# Reading an antibody interface with a DUF2188 protein, one design at a time

The starting design was an antibody Fv modelled against a DUF2188 domain-containing protein from Acetobacteraceae.

Target sequence: MIASRPVDIGGRFVGVAVSSHGGWRFKAVDPVVDDIDGARFDSPAEAARVARLVVQRAQDWVPAAQA

Starting design: VH: EVQLVESGGGLVQPGGSLRLSCAASGFTITYGDYNWVRQAPGKGLEWVGEIRTKRNSYTTHYAESVKGRFTISRDDSKNSLYLQMNSLKTEDTAVYYCARDDPYVKDNDGEVIPGVPWGQGTTVTVSS VL: DIVMTQTPLSLSVTPGQPASISCKSSQSLVDSFGYDLLNWVLQKPGQSPQRLIYEASQRLSGVPDRFSGSGSGTDFTLKISRVEAEDVGVYYCMQTLRGFTFGQGTKLEIK

Predicted complex (target, then binder):
Amino acid sequence: MIASRPVDIGGRFVGVAVSSHGGWRFKAVDPVVDDIDGARFDSPAEAARVARLVVQRAQDWVPAAQA
Amino acid sequence: EVQLVESGGGLVQPGGSLRLSCAASGFTITYGDYNWVRQAPGKGLEWVGEIRTKRNSYTTHYAESVKGRFTISRDDSKNSLYLQMNSLKTEDTAVYYCARDDPYVKDNDGEVIPGVPWGQGTTVTVSS
Amino acid sequence: DIVMTQTPLSLSVTPGQPASISCKSSQSLVDSFGYDLLNWVLQKPGQSPQRLIYEASQRLSGVPDRFSGSGSGTDFTLKISRVEAEDVGVYYCMQTLRGFTFGQGTKLEIK
Repeated sequence: MIASRPVDIGGRFVGVAVSSHGGWRFKAVDPVVDDIDGARFDSPAEAARVARLVVQRAQDWVPAAQA
Repeated sequence: EVQLVESGGGLVQPGGSLRLSCAASGFTITYGDYNWVRQAPGKGLEWVGEIRTKRNSYTTHYAESVKGRFTISRDDSKNSLYLQMNSLKTEDTAVYYCARDDPYVKDNDGEVIPGVPWGQGTTVTVSS
Repeated sequence: DIVMTQTPLSLSVTPGQPASISCKSSQSLVDSFGYDLLNWVLQKPGQSPQRLIYEASQRLSGVPDRFSGSGSGTDFTLKISRVEAEDVGVYYCMQTLRGFTFGQGTKLEIK
């Protein structure tokens, strides 16, 4: 049986965690998370945690001295 | 095994130039941000600069102490980062490390691990 | 520029006793997602630096649970609940919100 879990970060759909032989694989849909396309995870929650780290770094560079 | 390996260090006179390399293996650098960090003998860690991904236009940023003298570049197809150092000063003497900023990395086998260990660094000595 | 200040700069600890290191930043380290971009890095004698903690409190896989990070905004703390001989080295706090900036380092020794 194949299960799938959508992965959203901040309300933005980025990909799907798909069950596979005792684990999960991430399928990137939004190019922002291409880094982890095909990666293996122990759970959809772990896939979502790492996807957030990927999205955060791609969108959140802030110049020094901003306060 | 994921790895970053620095090379190209050596002895150079003040005013000289040197190019450092950082080769990645076991993963691809394409999606990561990278930093050069140095450590002068007996001193703490000092950030030199960063280079961001293609998605972020390969933007670079530098510490004030090296602006205008050092240039960071990357070649994703060669899986390598570079630090071009010009107009070297004795205060640039240090061990130079390259480091991946992100606290995760997908290796070539598809496993996600908690980042890339820092390499051993490469030593630059600026002395007459 | 963001300035990172660590205290103390040196610690001497009896094995099995706790240790605590403070790090203060000149500016908030909270990003647009609400996460504190504060890291703790350890450099053991003769070794390259290694990251222990990211996002103020998140241990990297393989880091013993006796290490804990806490704090938010501008004030952060690293605690070691029971210091072991392998914990000796220099501890740095490092912000990654805007470039990198390191604290001065705290040397931990066993007495």

The prefixes H: and L: mark the antibody's heavy and light chains, and unprefixed residues belong to the target. Numbering is sequential along each chain and follows no antibody scheme.

CDR-H3 lay across the target's loop around Asp35, the strand from Ala39 to Phe41, and a helix bearing Val50, Leu53, Val54 and Arg57. The light chain met that helix at Arg49, Arg52 and Gln56. Every structure and outcome here was computed, and none was confirmed by experiment. Each design was compared with its parent, the best design up to that point.

## 1. H:D102Y

In CDR-H3, H:Asp102 formed a salt bridge with Arg57. Substituting tyrosine decreased predicted affinity.

The ring rested against Arg57 but could not pair with its charge, which probably explains the loss. Several contacts elsewhere also disappeared, including the hydrogen bond from L:Asp31 to Gln56.

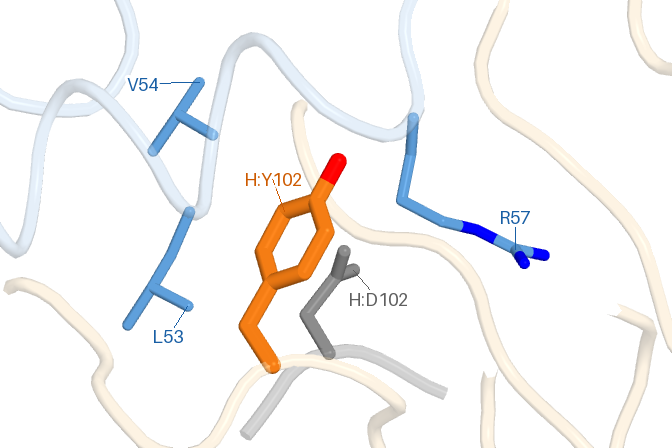
H:D102Y near Leu53, Val54 and Arg57, with the old side chain in gray, the new one in orange and target residues in blue. The close-ups each come from a single predicted structure, whose polar contacts are dashed; some don't hold up in repeat predictions, and the text doesn't count them.

## 2. H:E111R

H:Glu111, also in CDR-H3, lay against Arg40 in a salt bridge. Reversing its charge was predicted to be harmless but brought no gain, so the parent stayed.

The arginine paired with Asp42 instead. With both charges available on this part of the target, one salt bridge apparently replaced the other.

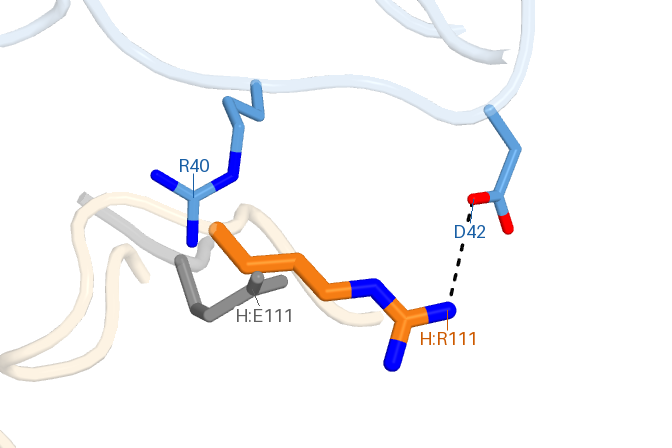
H:E111R beside Arg40 and Asp42.

## 3. L:F33D and L:G99L

L:Phe33 in CDR-L1 touched Ile9, Val55 and Gln56, while L:Gly99 in CDR-L3 had no consistent target contact. With both substitutions, the design ranked far lower.

The antibody could no longer be placed reliably on the target. Aspartate may have suited the partly nonpolar patch poorly, or leucine may have strained a loop built around glycine. Their effects could not be separated.

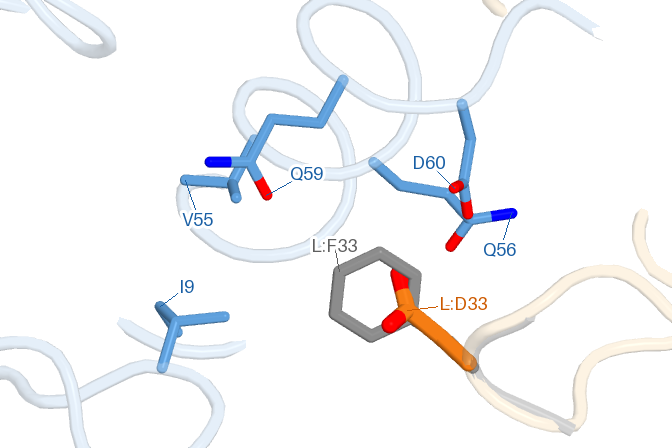
L:F33D laid onto the parent's pose, with Ile9, Val55, Gln56, Gln59 and Asp60.

## 4. H:R52K

H:Arg52 in CDR-H2 donated a hydrogen bond to the backbone of Arg57. Lysine here increased predicted affinity and was carried forward.

It lay against Gln59, while H:Asp102 gained packing with Arg57 and H:Tyr104 with Asp35. The slimmer side chain may have let CDR-H3 settle more closely without changing the antibody's charge.

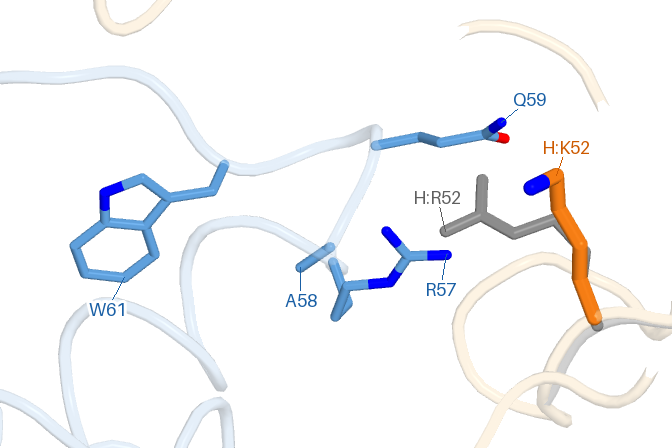
H:R52K with Arg57, Ala58, Gln59 and Trp61.

## 5. L:S32R

L:Ser32 in CDR-L1 made no lasting contact with the target. The arginine design ranked higher and became the parent.

L:Arg32 hydrogen-bonded to the backbone of Gln56, Ala58 and Trp61, where the helix gives way to a loop. Carbonyl oxygens are often exposed at a helix's end, and a long, positive side chain probably reached those that serine could not.

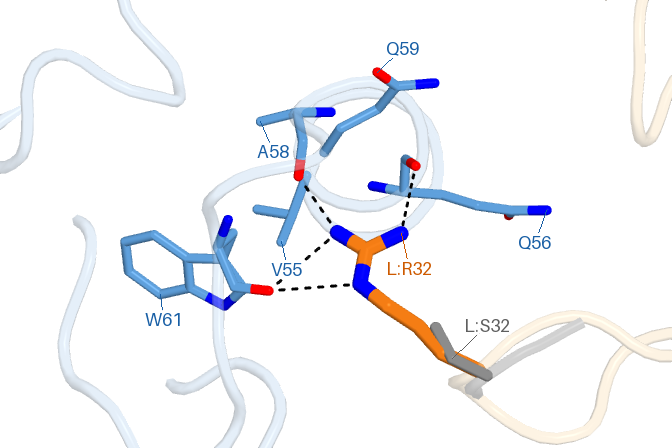
L:S32R among Val55, Gln56, Ala58, Gln59 and Trp61.

## 6. H:Y31G and H:R55I

H:Tyr31 in CDR-H1 leaned on Asp34 and Asp35. H:Arg55 in CDR-H2 touched Val32 and Ala58 and formed a salt bridge with Asp60. Together, these substitutions were expected to hurt.

Glycine kept a backbone hydrogen bond to Arg57 but lost the ring's packing. Isoleucine kept the nonpolar contacts but lost the salt bridge. H:Lys106 also released the Asp35 backbone, and any of these losses could have contributed.

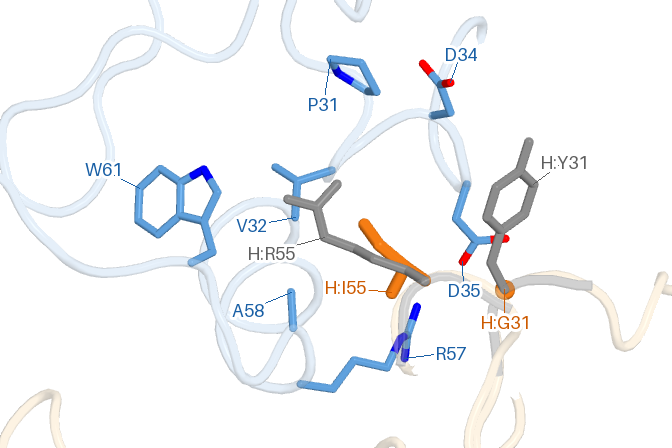
H:Y31G and H:R55I near Val32, Asp34, Asp35, Arg57 and Ala58.

## 7. H:K106F

H:Lys106 in CDR-H3 hydrogen-bonded to the backbone of Asp35 and Asp37 and touched Ala39. Phenylalanine in its place was predicted to be harmful.

The antibody adopted a different pose, with the ring against Val16, Lys27 and Val29. A phenyl group cannot donate hydrogen bonds as lysine does, so the original pose had probably lost an anchor.

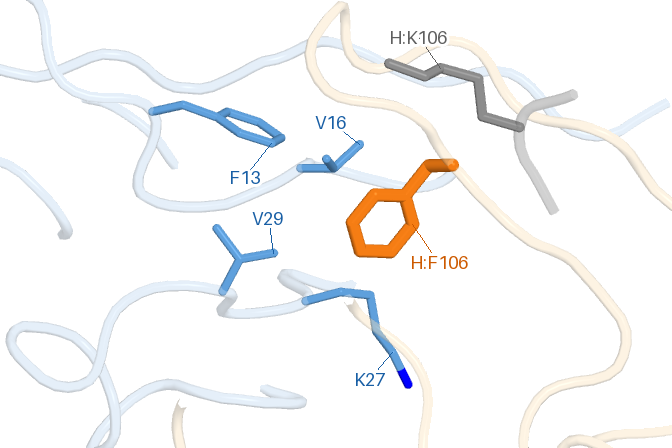
H:K106F with Phe13, Val16, Lys27 and Val29, the parent laid onto the new pose.

## 8. L:L37W and L:T96N

L:Leu37 in CDR-L1 only grazed Gln56, and L:Thr96 in CDR-L3 had no regular partner on the target. Predicted affinity increased with this pair, and both substitutions passed into the parent.

The tryptophan lay against Arg57, whereas the asparagine still found no partner. Arg57 lost its contacts with H:Tyr31 and H:Asp33, but it also no longer sat near the like charge of H:Arg100. Aromatic rings pair well with arginine, making tryptophan a plausible contributor, although neither substitution was tried alone.

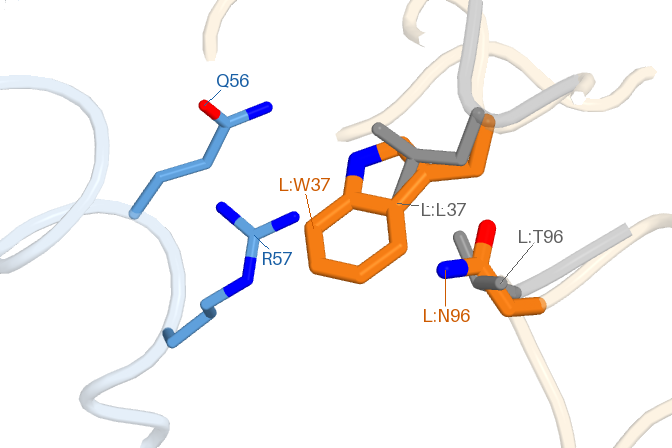
L:L37W and L:T96N, shown with Gln56 and Arg57.

## 9. H:K106L

In this parent, H:Lys106 still held the backbone of Asp35 and Asp37, and it touched Ile36 and Ala39. Changing it to leucine sharply decreased predicted affinity.

No dependable pose emerged. Like phenylalanine, leucine offered nonpolar bulk alone, suggesting that this acidic loop called for lysine's charged tip.

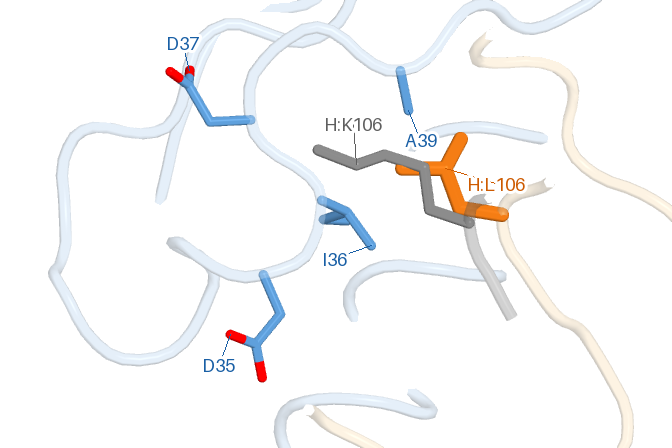
H:K106L with Asp35, Ile36, Asp37 and Ala39.

## 10. L:R32K

L:Arg32 now hydrogen-bonded to the backbone of Ala58 and Trp61. The lysine design ranked about level with the parent, which kept its arginine.

Lysine retained only the Trp61 bond. A long, positive side chain that reached this backbone seemed to be enough.

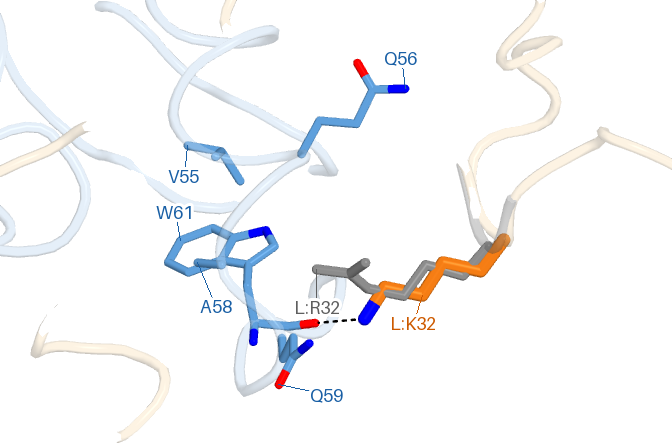
L:R32K near Val55, Gln56, Ala58, Gln59 and Trp61.

## 11. L:Y54F

The framework residue L:Tyr54 hydrogen-bonded to Arg49 and rested on Leu53. Removing its hydroxyl left predicted affinity essentially unchanged, and the parent stayed.

Phenylalanine lost the hydrogen bond but still met Leu53. The bond probably added little, as often happens when water can serve the same partners.

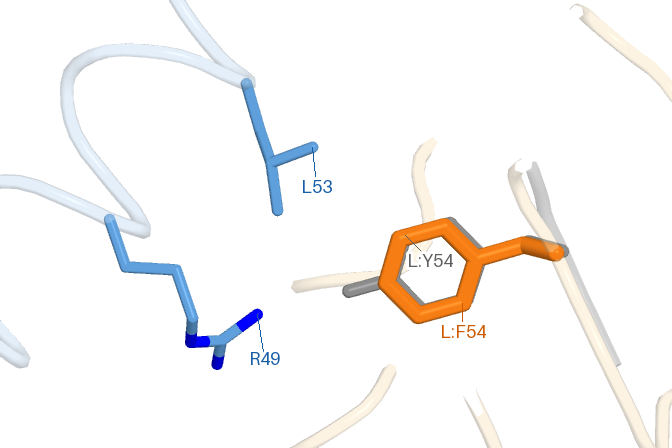
L:Y54F beside Arg49 and Leu53.

## 12. H:Y31F and H:K106I

Both original residues met the acidic loop: H:Tyr31 at Asp34 and Asp35, and H:Lys106 from Asp35 to Asp37. The combined substitutions were predicted to be very harmful.

The pose changed, bringing H:Phe31 against Phe13 and Val29, and H:Ile106 against Val16 and Lys27. Given designs 7 and 9, losing lysine was the likelier cause, though this pair alone could not establish that.

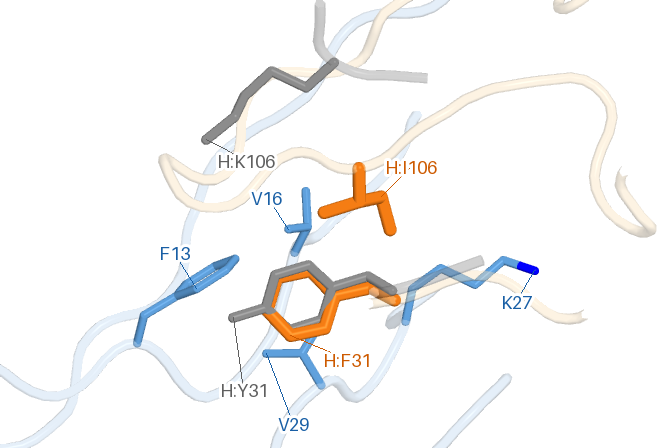
H:Y31F and H:K106I with Phe13, Val16, Lys27 and Val29, the parent laid onto the new pose.

## 13. H:Y104L and L:W37E

H:Tyr104 in CDR-H3 covered Val50, Leu53 and Val54 and hydrogen-bonded to Asp35, while L:Trp37 lay against Arg57. Replacing both gave a design that ranked far below the parent.

Its placement was too uncertain to assign contacts. Removing both broad rings from the helix may have cost too much packing, even though glutamate could in principle pair with Arg57. Each substitution's share remained unknown.

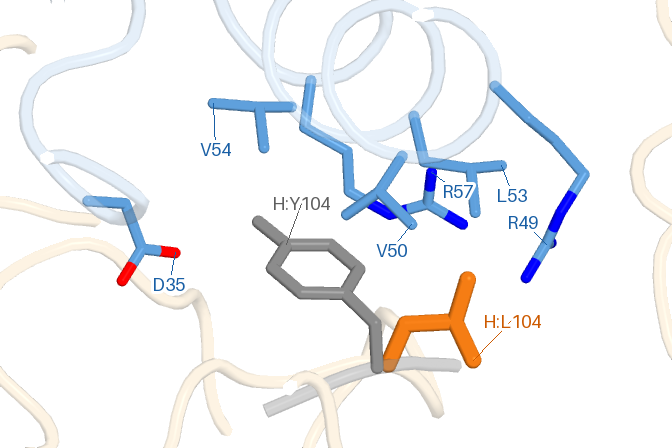
H:Y104L laid onto the parent's pose, with Asp35, Arg49, Val50, Leu53, Val54 and Arg57.

## 14. H:Y104F

This substitution removed only the hydroxyl through which H:Tyr104 bonded to Asp35. It was expected neither to help nor to hurt, and tyrosine was retained.

Phenylalanine still covered Val50, Leu53 and Val54, suggesting that contact with this nonpolar face mattered more than the hydrogen bond.

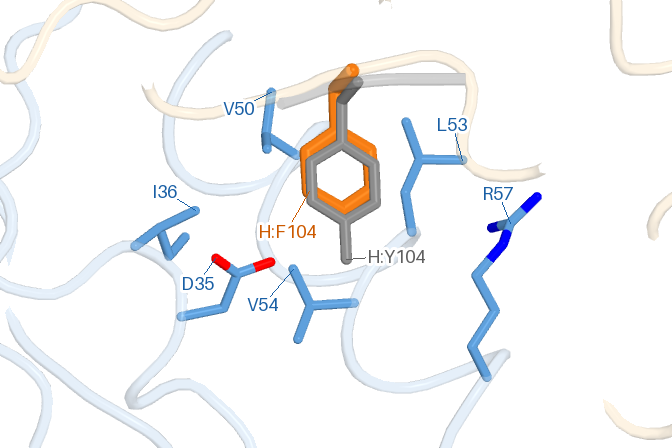
H:Y104F among Asp35, Ile36, Val50, Leu53, Val54 and Arg57.

## 15. H:Y31F

H:Tyr31, lying against Asp34 and Asp35, became phenylalanine with no accompanying change. The design ranked about the same and did not replace the parent.

The ring kept those contacts, so the hydroxyl appeared dispensable. This also pointed more firmly to H:K106I as the source of the loss in design 12.

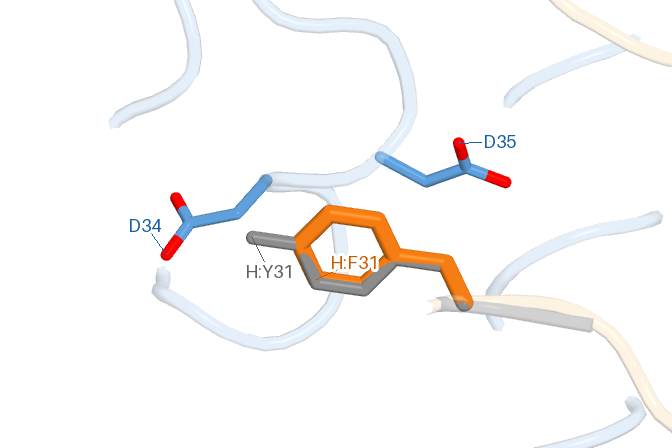
H:Y31F beside Asp34 and Asp35.

## The final design and what the predictions favor

Design 8 was the best overall and ranked far higher than the start. It carried H:R52K, L:S32R, L:L37W and L:T96N.

Final design: VH: EVQLVESGGGLVQPGGSLRLSCAASGFTITYGDYNWVRQAPGKGLEWVGEIKTKRNSYTTHYAESVKGRFTISRDDSKNSLYLQMNSLKTEDTAVYYCARDDPYVKDNDGEVIPGVPWGQGTTVTVSS VL: DIVMTQTPLSLSVTPGQPASISCKSSQSLVDRFGYDWLNWVLQKPGQSPQRLIYEASQRLSGVPDRFSGSGSGTDFTLKISRVEAEDVGVYYCMQNLRGFTFGQGTKLEIK

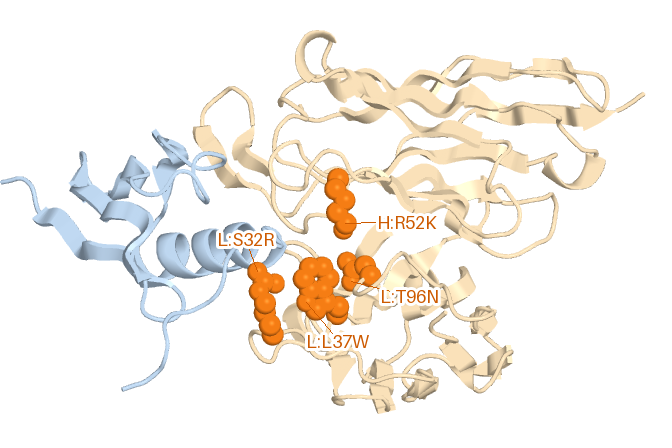
The final complex, with the target in pale blue, the antibody in pale orange and side chains that differ from the start as orange spheres.

The predictions favor a binder that offers long, positive side chains to the target's exposed backbone: lysine at H:106 for the Asp35 loop, and arginine or lysine at L:32 for the end of the helix. They also favor aspartate at H:102 opposite Arg57, and lysine over arginine at H:52, perhaps for an indirect effect on fit.

Aromatic rings appear to suit H:104 on the helix's nonpolar face, L:37 against Arg57, L:33 near Gln56 and H:31 on the acidic loop, although the evidence for needing them came from paired substitutions. The hydroxyls at H:31, H:104 and L:54 were individually dispensable, and H:111 accepted either glutamate or arginine.

The clearest thing to avoid is a nonpolar residue at H:106, since every design with one ranked lower and lost the original pose. The predictions also argue against giving up the salt bridge to Arg57, and more tentatively against replacing interface rings with smaller or acidic side chains.